# Reading the interface of a MutT minibinder

A tyrosine stands out on one strand of our target, offering both a ring to pack against and a hydroxyl for hydrogen bonding. The target is DNA mismatch repair protein MutT from Sporolactobacillaceae.

Target sequence: MIRVDVAYAIILDEKQEKILMVENNRGNHNEWSLPGGEREKGETLEEAVTREVQEETGLAVEVGDVFSVNETFLDEQTHALFITMWANITGGTQEIQRPEEILAIEWKSLEEADRLMPYFPNGISALIQKHSNAVYHFESKV

Starting binder, 78 residues: GIKEIVEELAEEGKELSEEELIAKVSERLEGMSDEELVEFLEEVSDLGDEELWAAAVAVVREEAPHVLAILMYRATVR

Predicted structure:
């Protein structure tokens, strides 16, 4: 069984009306998502989110608690967790760092985000409205 | 292929109610594999037709909800 962890950042603007999203280049398809990607060997969730946000958007963030976890078996061989973490911008300049992979960085309305990310049951906006949050605590590495 | 099906549904959907479009989409998706359903959703997303997208998502959520998780993965992981 192959284990895959995908880490995402949920970043809201000051008014909590818009969410930062990236448009991913999938060859002949474009797909919007939260900034994020596969957690690498040896990384904590905080490290993965921080790295992915920097690599995709140029922004520095402080990673907070867990917003949500989606779990699935992608096929008979692969078990995936999608871990979305709250994050706040602390620095950097919003700029596409990897134009071969990221086509755009935009602040999307919550309504549009719900449409673009159907894999959140009842929409990501509903989870935001009810203040979805679980404590994230990193204990230690070796 | 899948793109042609998407374009046909988008054209047909111009005169359909939401309920009628959901039914039409359900008919056209019958028998598709997971890979074909993902490709269908990706093509609808590229088209930008909000009504067709809502219908497609509703059908997939009801009939093959795991495909939405596969879409989540493919959007961000190579």
């Amino acid at each position: 069984m192959i284990r895959v962890d995908v880490a995402y950042a949920i970043i809201l603007d000051e008014k909590q009306e818009k969410i930062l999203m990236v448009e991913n280049n999938r060859g002949n398809h474009n797909e919007w998502s939260l900034p994020g990607g596969e957690r690498e060997k040896g990384e904590t969730l905080e490290e993965a989110v921080t790295r992915e946000v920097q690599e995709e958007t140029g922004l520095a963030v402080e990673v907070g608690d867990v917003f949500s976890v989606n779990e699935t078996f992608l096929d008979e061989q692969t078990h995936a967790l999608f871990i979305t973490m709250w994050a706040n911008i602390t620095g950097g300049t919003q700029e596409i760092q990897r134009p071969e992979e990221i086509l755009a960085i935009e602040w999307k309305s919550l309504e549009e985000a719900d449409r673009l990310m159907p894999y959140f049951p009842n929409g990501i906006s509903a989870l935001i409205q009810k203040h979805s949050n679980a404590v994230y605590h990193f204990e230690s590495k070796v | 292929g899948i793109k042609e099906i998407v374009e046909e549904l988008a054209e047909e959907g111009k005169e359909l109610s939401e309920e009628e479009l959901i039914a039409k989409v359900s008919e056209r998706l019958e028998g598709m594999s997971d890979e074909e359903l993902v490709e269908f959703l990706e093509e609808v997303s590229d088209l930008g037709d909000e009504e067709l997208w809502a219908a497609a998502v509703a059908v997939v959520r009801e009939e093959a909800p795991h495909v939405l998780a596969i879409l989540m993965y493919r959007a961000t992981v190579r």

That tyrosine is the target's Tyr8, met by Met72 and Thr76 of binder helix 5. Helix 4 lies against the target's Pro118, and helix 3 against its His29. All structures and binding changes here are computed, and none is confirmed by measurement. We compare each mutant with the parent sequence, the best design so far.

## E43N+Y73L+T76V

Binder Glu43, in helix 3, grazes target His29. In helix 5, Tyr73 packs on target Val6, Leu74 and Phe82, and Thr76 hydrogen-bonds to Tyr8. Would you expect this mutant to keep, gain or lose binding?

Result: A large loss is predicted, with no reliable pose. Removing a ring and a hydrogen-bonding hydroxyl may both hurt, but we cannot apportion blame.

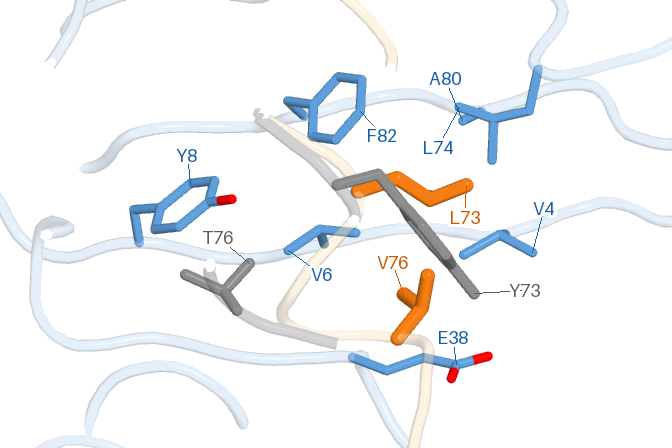
T76V and Y73L overlaid on the parent's pose near target Val6, Tyr8 and Phe82, with old side chains gray, new ones orange and target residues blue. Here and below, any dashes link polar atoms that lie close in one sampled model; some don't hold up in repeat predictions, and the text doesn't count them.

## E42K

Binder Glu42, in helix 3, rests on target His29 near the like-charged Glu31. What is the likely effect of lysine?

Result: Likely a loss in binding. Lysine keeps the His29 contact and forms a salt bridge with Glu31, so the contacts do not explain it.

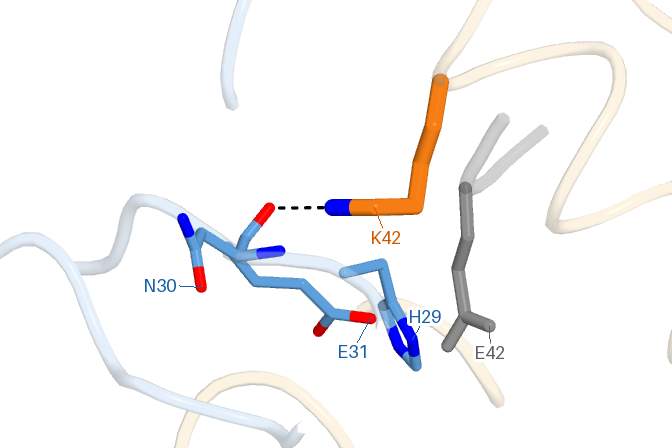
E42K beside target His29 and Glu31.

## S45E

Binder Ser45, in helix 3, only brushes target Asn30 and Glu31. Is weaker binding expected with glutamate?

Result: No, better binding is predicted, and S45E enters the parent sequence. Glutamate reaches target His29, while binder Glu50 gains a salt bridge with target Arg115. Longer reach or glutamate's preference for helices may outweigh repulsion from Glu31.

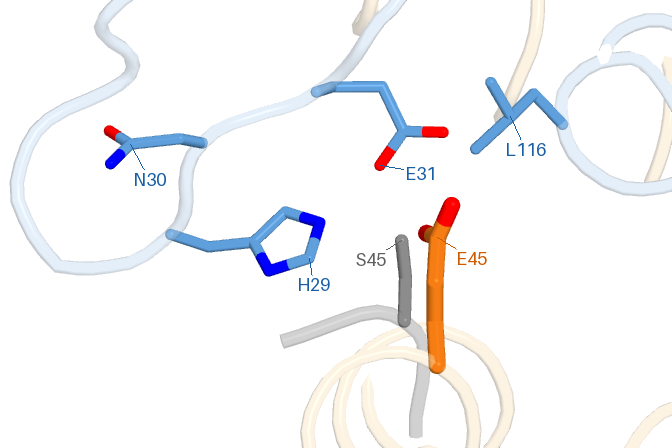
S45E near target His29, Asn30 and Glu31.

## H66F

Binder His66, in helix 5, skims target Thr72 and Phe73. Does phenylalanine make the modelled association less stable?

Result: Yes, the modelled association is less stable. The ring packs on target Leu74, but binder Tyr73 loses target Val6, perhaps a poor exchange.

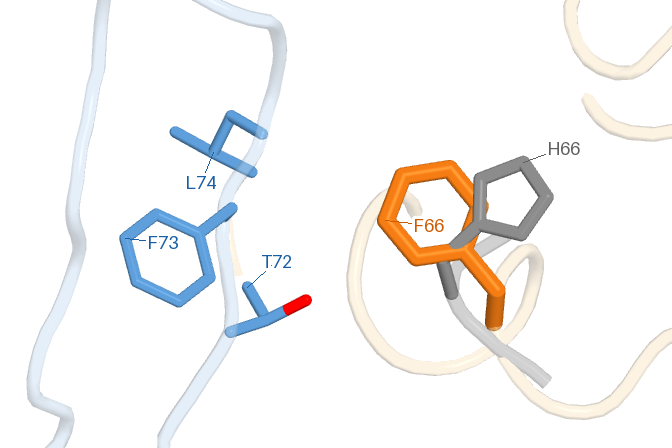
H66F with target Thr72, Phe73 and Leu74.

## L68F

Binder Leu68, in helix 5, lies against target Tyr119. Can you tell me what phenylalanine does to predicted affinity?

Result: It sharply lowers predicted affinity, although the ring touches both Pro118 and Tyr119 of the target. Its bulk may fit poorly, but the contacts show no clear cause.

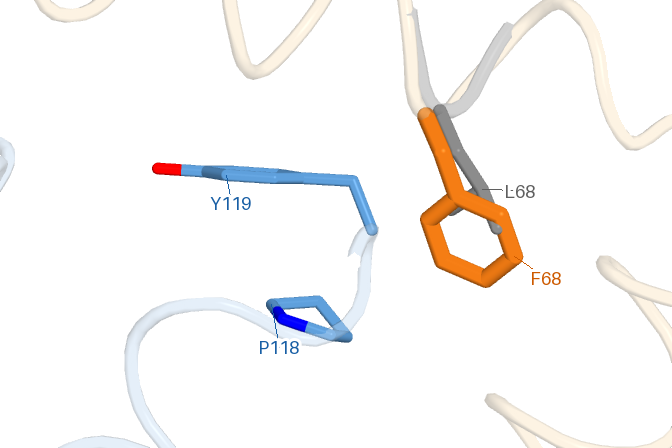
L68F against target Pro118 and Tyr119.

## R61K+R74L+V77T

Binder Arg61, in helix 4, hydrogen-bonds to the backbone of target Pro118. In helix 5, Arg74's backbone bonds to target Arg26, and Val77 packs on Val6. Is this mutant predicted to be a stronger or weaker binder?

Result: Weaker, by prediction. Leucine preserves the backbone bond, but lysine loses the Pro118 bond and the more polar threonine leaves Val6. Either loss could contribute.

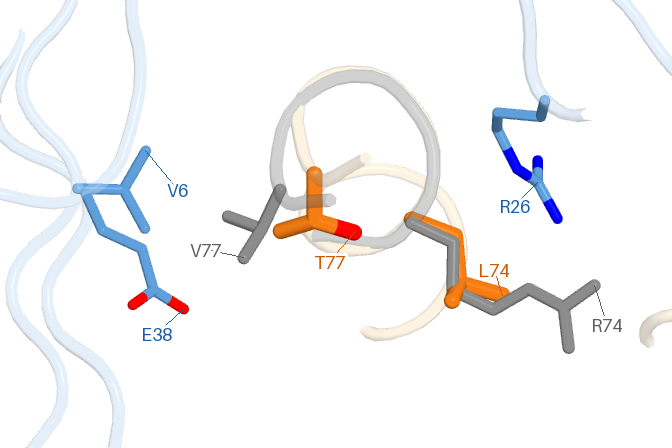
V77T and R74L near target Val6, Arg26 and Glu38.

## E42N

We return to binder Glu42, resting on target His29. Is asparagine expected to keep, gain or lose binding?

Result: Likely to keep it, and the parent stays. Asparagine packs on His29 and hydrogen-bonds to it, suggesting that negative charge is dispensable here.

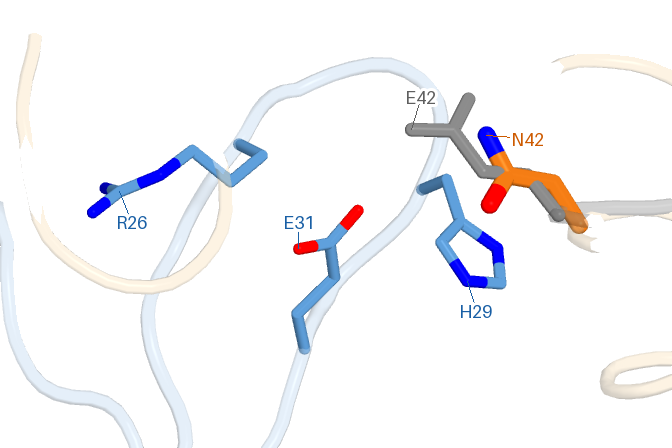
E42N beside target His29 and Glu31.

## A75W

Binder Ala75, in helix 5, touches target Glu31 and makes a backbone hydrogen bond to Asn24. What is tryptophan likely to do?

Result: Likely a gain in binding, so A75W joins the parent sequence. Both contacts persist, and the indole reaches target Pro118 and Tyr119, plausibly covering nonpolar surface beyond alanine's reach. The gain comes despite binder Glu50 losing its salt bridge.

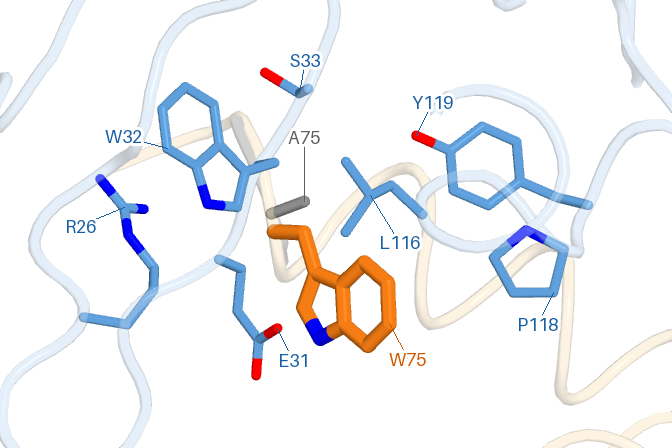
A75W among target Glu31, Pro118 and Tyr119.

## Y73R

Binder Tyr73 now covers target Val4, Val6, Leu74 and Phe82. Is weaker binding expected with arginine?

Result: Yes, weaker binding is predicted, in a different pose. Arginine touches target Phe82 and Tyr119 but abandons the other three residues. Charge probably suits this hydrophobic patch poorly.

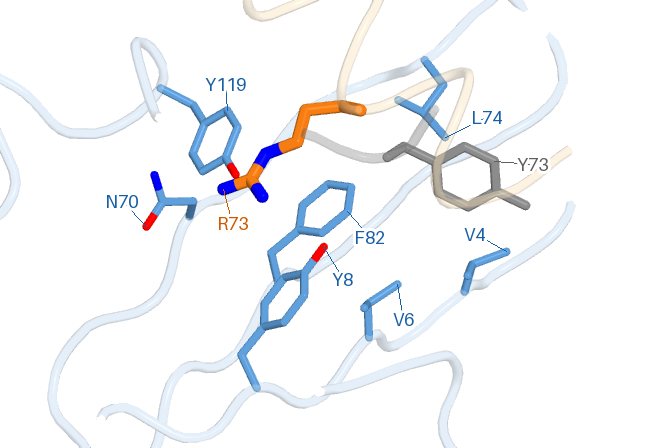
Y73R with target Val6, Leu74, Phe82 and Tyr119.

## E42G

Binder Glu42 again lies on target His29, close to Glu31. Does glycine destabilize the computed association?

Result: Yes, the computed association is far less stable. Glycine merely grazes target Asn28, and binder Trp75 loses target Pro118 and Tyr119. Glycine's flexibility may unsettle helix 3, with consequences across the interface.

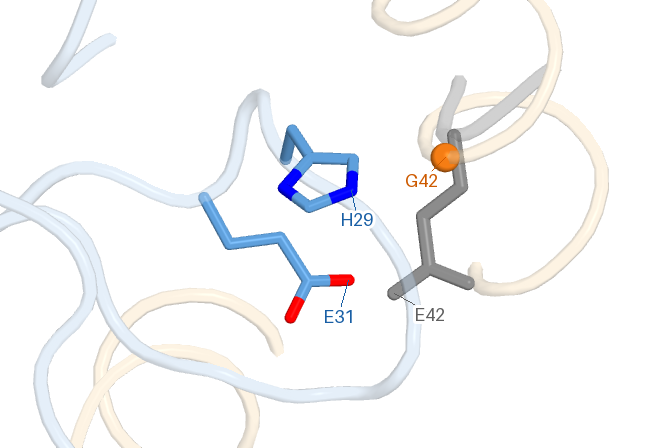
E42G near target His29 and Glu31.

## Y73W

Binder Tyr73 sits on the target's Val4, Val6, Leu74 and Phe82. What is tryptophan expected to do to affinity?

Result: It lowers predicted affinity. All four contacts remain, though binder Arg78 stops packing on target Glu101. The patch may prefer tyrosine's shape, but the contacts leave that unsettled.

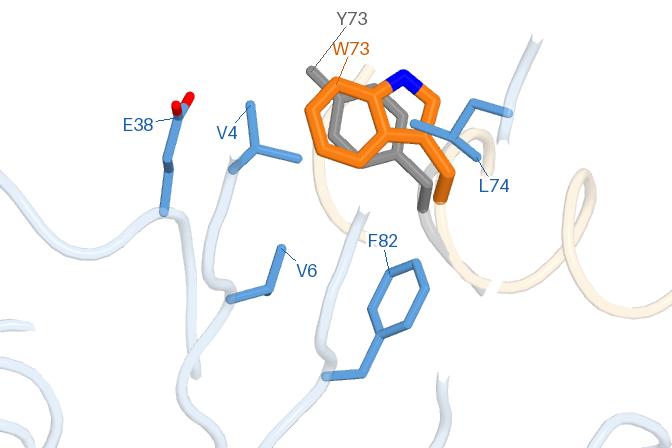
Y73W over target Val4, Val6, Leu74 and Phe82.

## V57M+A69N+R78S

Binder Val57, in helix 4, packs on target Pro118, and Ala69, in helix 5, on Thr72. The binder's terminal Arg78 forms a salt bridge with target Glu101, near the like-charged Arg26. Is this mutant predicted to be stronger or weaker?

Result: Far weaker, as modelled. Asparagine hydrogen-bonds to target Asn70 and the Glu71 backbone, but methionine scarcely reaches Pro118 and serine loses the bridge. Binder Trp53 also loses its bond to target Arg115, so a loosened helix 4 is one possible cause.

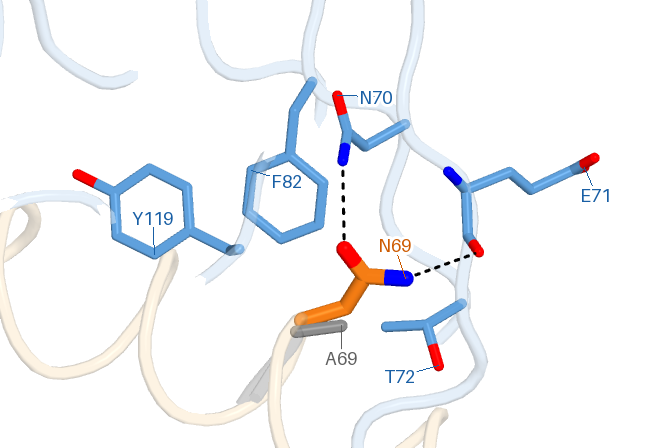
A69N beside target Asn70, Glu71 and Thr72.

## H66D

Binder His66 makes only glancing contact with target Thr72. Is aspartate expected to keep, gain or lose binding?

Result: Likely to lose it. Aspartate finds no lasting partner, and binder Trp75 slips off target Tyr119. With phenylalanine also unfavorable, histidine may help position helix 5.

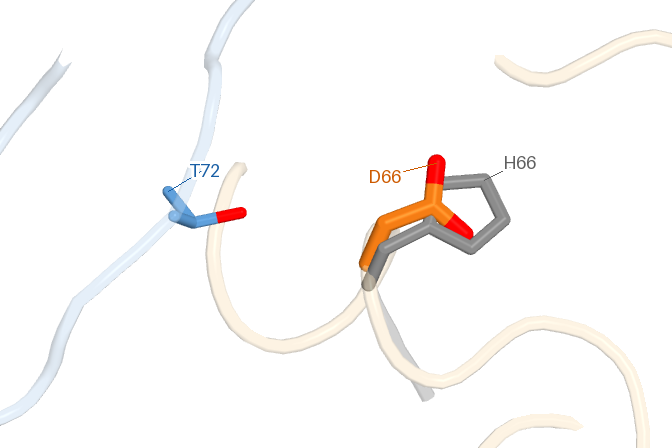
H66D near target Thr72.

## D46H+A69G+R78Y

Binder Asp46, in helix 3, hydrogen-bonds to target His29 near the like-charged Glu31. Binder Ala69 packs on target Thr72, and Arg78 pairs with Glu101 near Arg26. What is the likely effect?

Result: Likely a gain in binding, and all three mutations enter the parent sequence. Histidine packs on His29 and hydrogen-bonds to Glu31, while glycine and tyrosine make only light contact. Binder Ile70 gains target Leu74, and Glu50 regains Arg115. Closer seating or reduced repulsion might help, but no single mutation can take the credit.

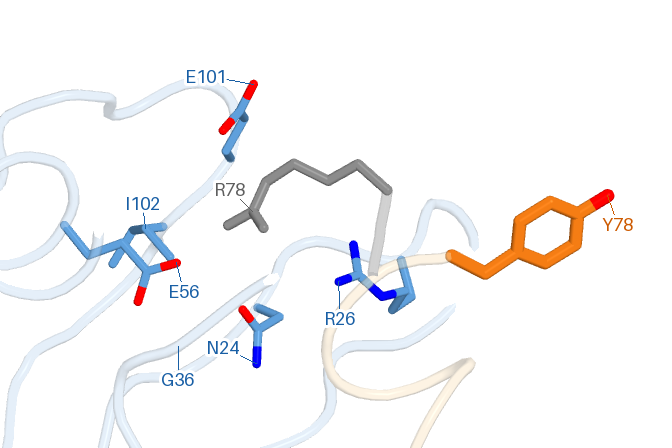
R78Y near target Asn24, Arg26 and Glu101.

## V77Y

Binder Val77 rests on target Val6. Is the tyrosine mutant expected to bind less well than the parent sequence?

Result: Yes, weaker binding is predicted. Tyrosine trades Val6 for target Asn24 and Glu101, while binder Trp75 loses target Tyr119 and its backbone bond to Arg26. A compact nonpolar side chain seems to fit better.

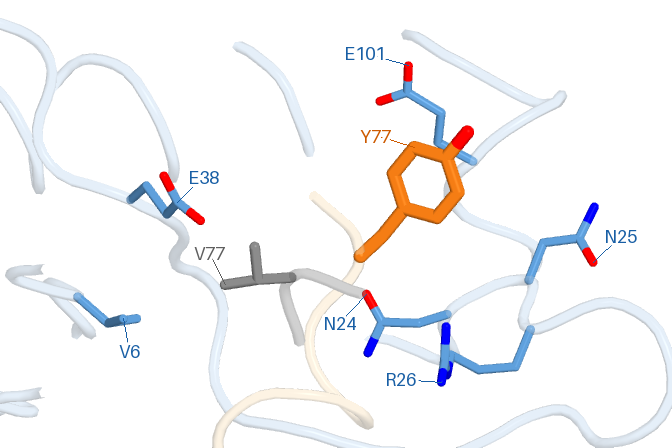
V77Y with target Val6, Asn24 and Glu101.

## E50R

Binder Glu50, in helix 4, forms a salt bridge with target Arg115. Does reversing its charge make the modelled association less stable?

Result: No, predicted stability is about the same, and Glu50 stays. Arginine still packs on Arg115 despite their like charges, so the bridge apparently contributes little.

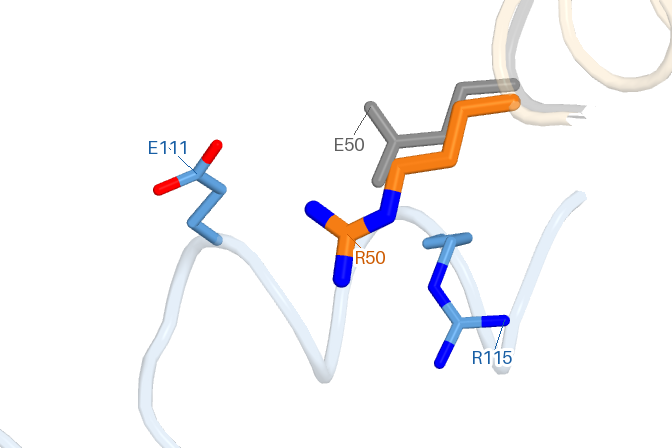
E50R beside target Glu111 and Arg115.

## H46D

Binder His46 packs on target His29 and hydrogen-bonds to Glu31. What does restoring aspartate do to computed affinity?

Result: Predicted affinity is essentially unchanged, and His46 stays. Aspartate only brushes His29, but binder Glu42 resumes packing there. The earlier triple mutant's gain therefore probably owes more to A69G, R78Y or both.

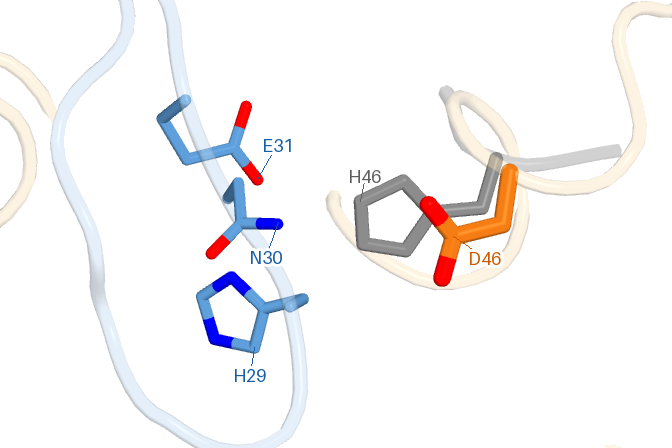
H46D near target His29 and Glu31.

## E45F+L68G+I70P

Binder Glu45 lies near target Glu31. In helix 5, Leu68 packs on target Tyr119, and Ile70 on Leu74. Is this mutant expected to be a stronger or weaker binder?

Result: Much weaker, by prediction, with no dependable pose. Glycine removes a packing side chain and proline tends to break helices, but their effects cannot be separated from phenylalanine's.

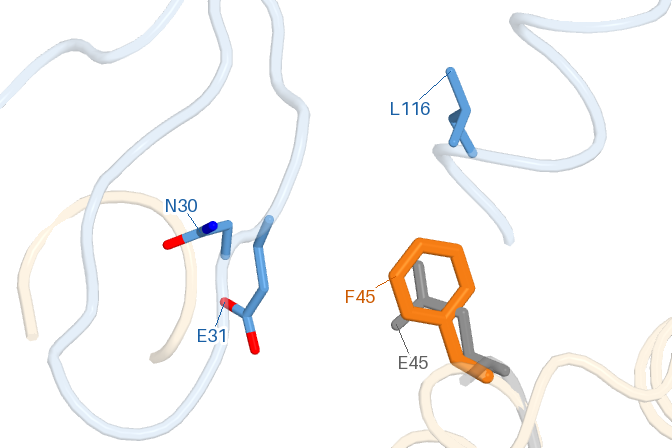
E45F near target Asn30, Glu31 and Leu116.

## E42Q+E50D+Y73N

Binder Glu42 sits near target Glu31, Glu50 pairs with Arg115, and Tyr73 covers Val6, Leu74 and Phe82. Do you expect this mutant to keep, gain or lose binding?

Result: Likely to lose it heavily, and no convincing pose emerges. Positions 42 and 50 have each tolerated a substitution, so suspicion falls on the small, polar Asn73, though it is not tested alone.

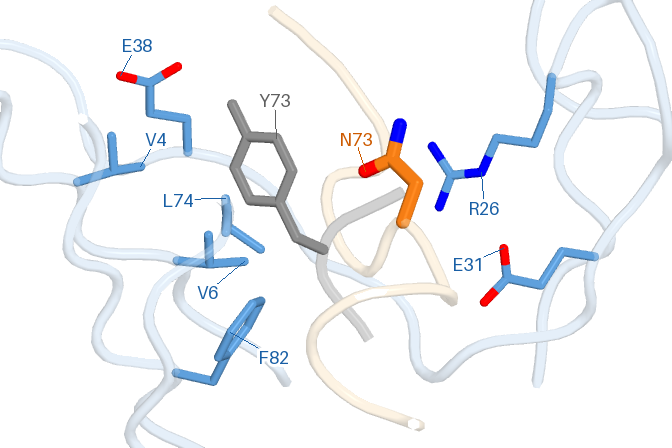
Y73N with target Val6, Leu74 and Phe82.

## What this target wants

The best design carries S45E+D46H+A69G+A75W+R78Y. It is predicted to bind far better than the start, with a confidently modelled interface.

Final binder: GIKEIVEELAEEGKELSEEELIAKVSERLEGMSDEELVEFLEEVEHLGDEELWAAAVAVVREEAPHVLGILMYRWTVY

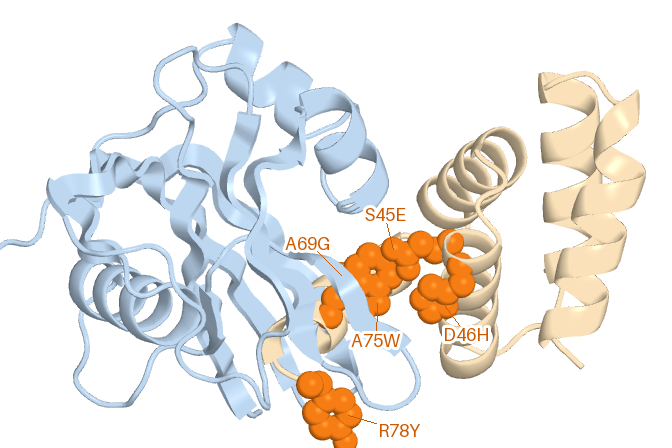
The final complex, with the target pale blue, the binder pale orange and side chains that differ from the start as orange spheres.

The predictions favor an interface carried by binder helix 5: tyrosine at 73 on the target's hydrophobic strands, tryptophan at 75 reaching Pro118 and Tyr119, leucine at 68 and a compact valine at 77. Binder Met72 and Thr76 hold target Tyr8, while Trp53, Val57 and Arg61 engage the Arg115–Pro118 region, although none of these five is tested alone.

Glutamate is favored over serine at binder position 45, and histidine is worth keeping at 66. Gly69 and Tyr78 are supported only in combination. Position 42 accepts glutamate or asparagine, 46 histidine or aspartate, and 50 either charge.

The predictions argue against glycine or lysine at 42, bulky rings at 68 or 77, and replacing Tyr73. Above all, they favor preserving the fit of helix 5 over adding salt bridges at the rim.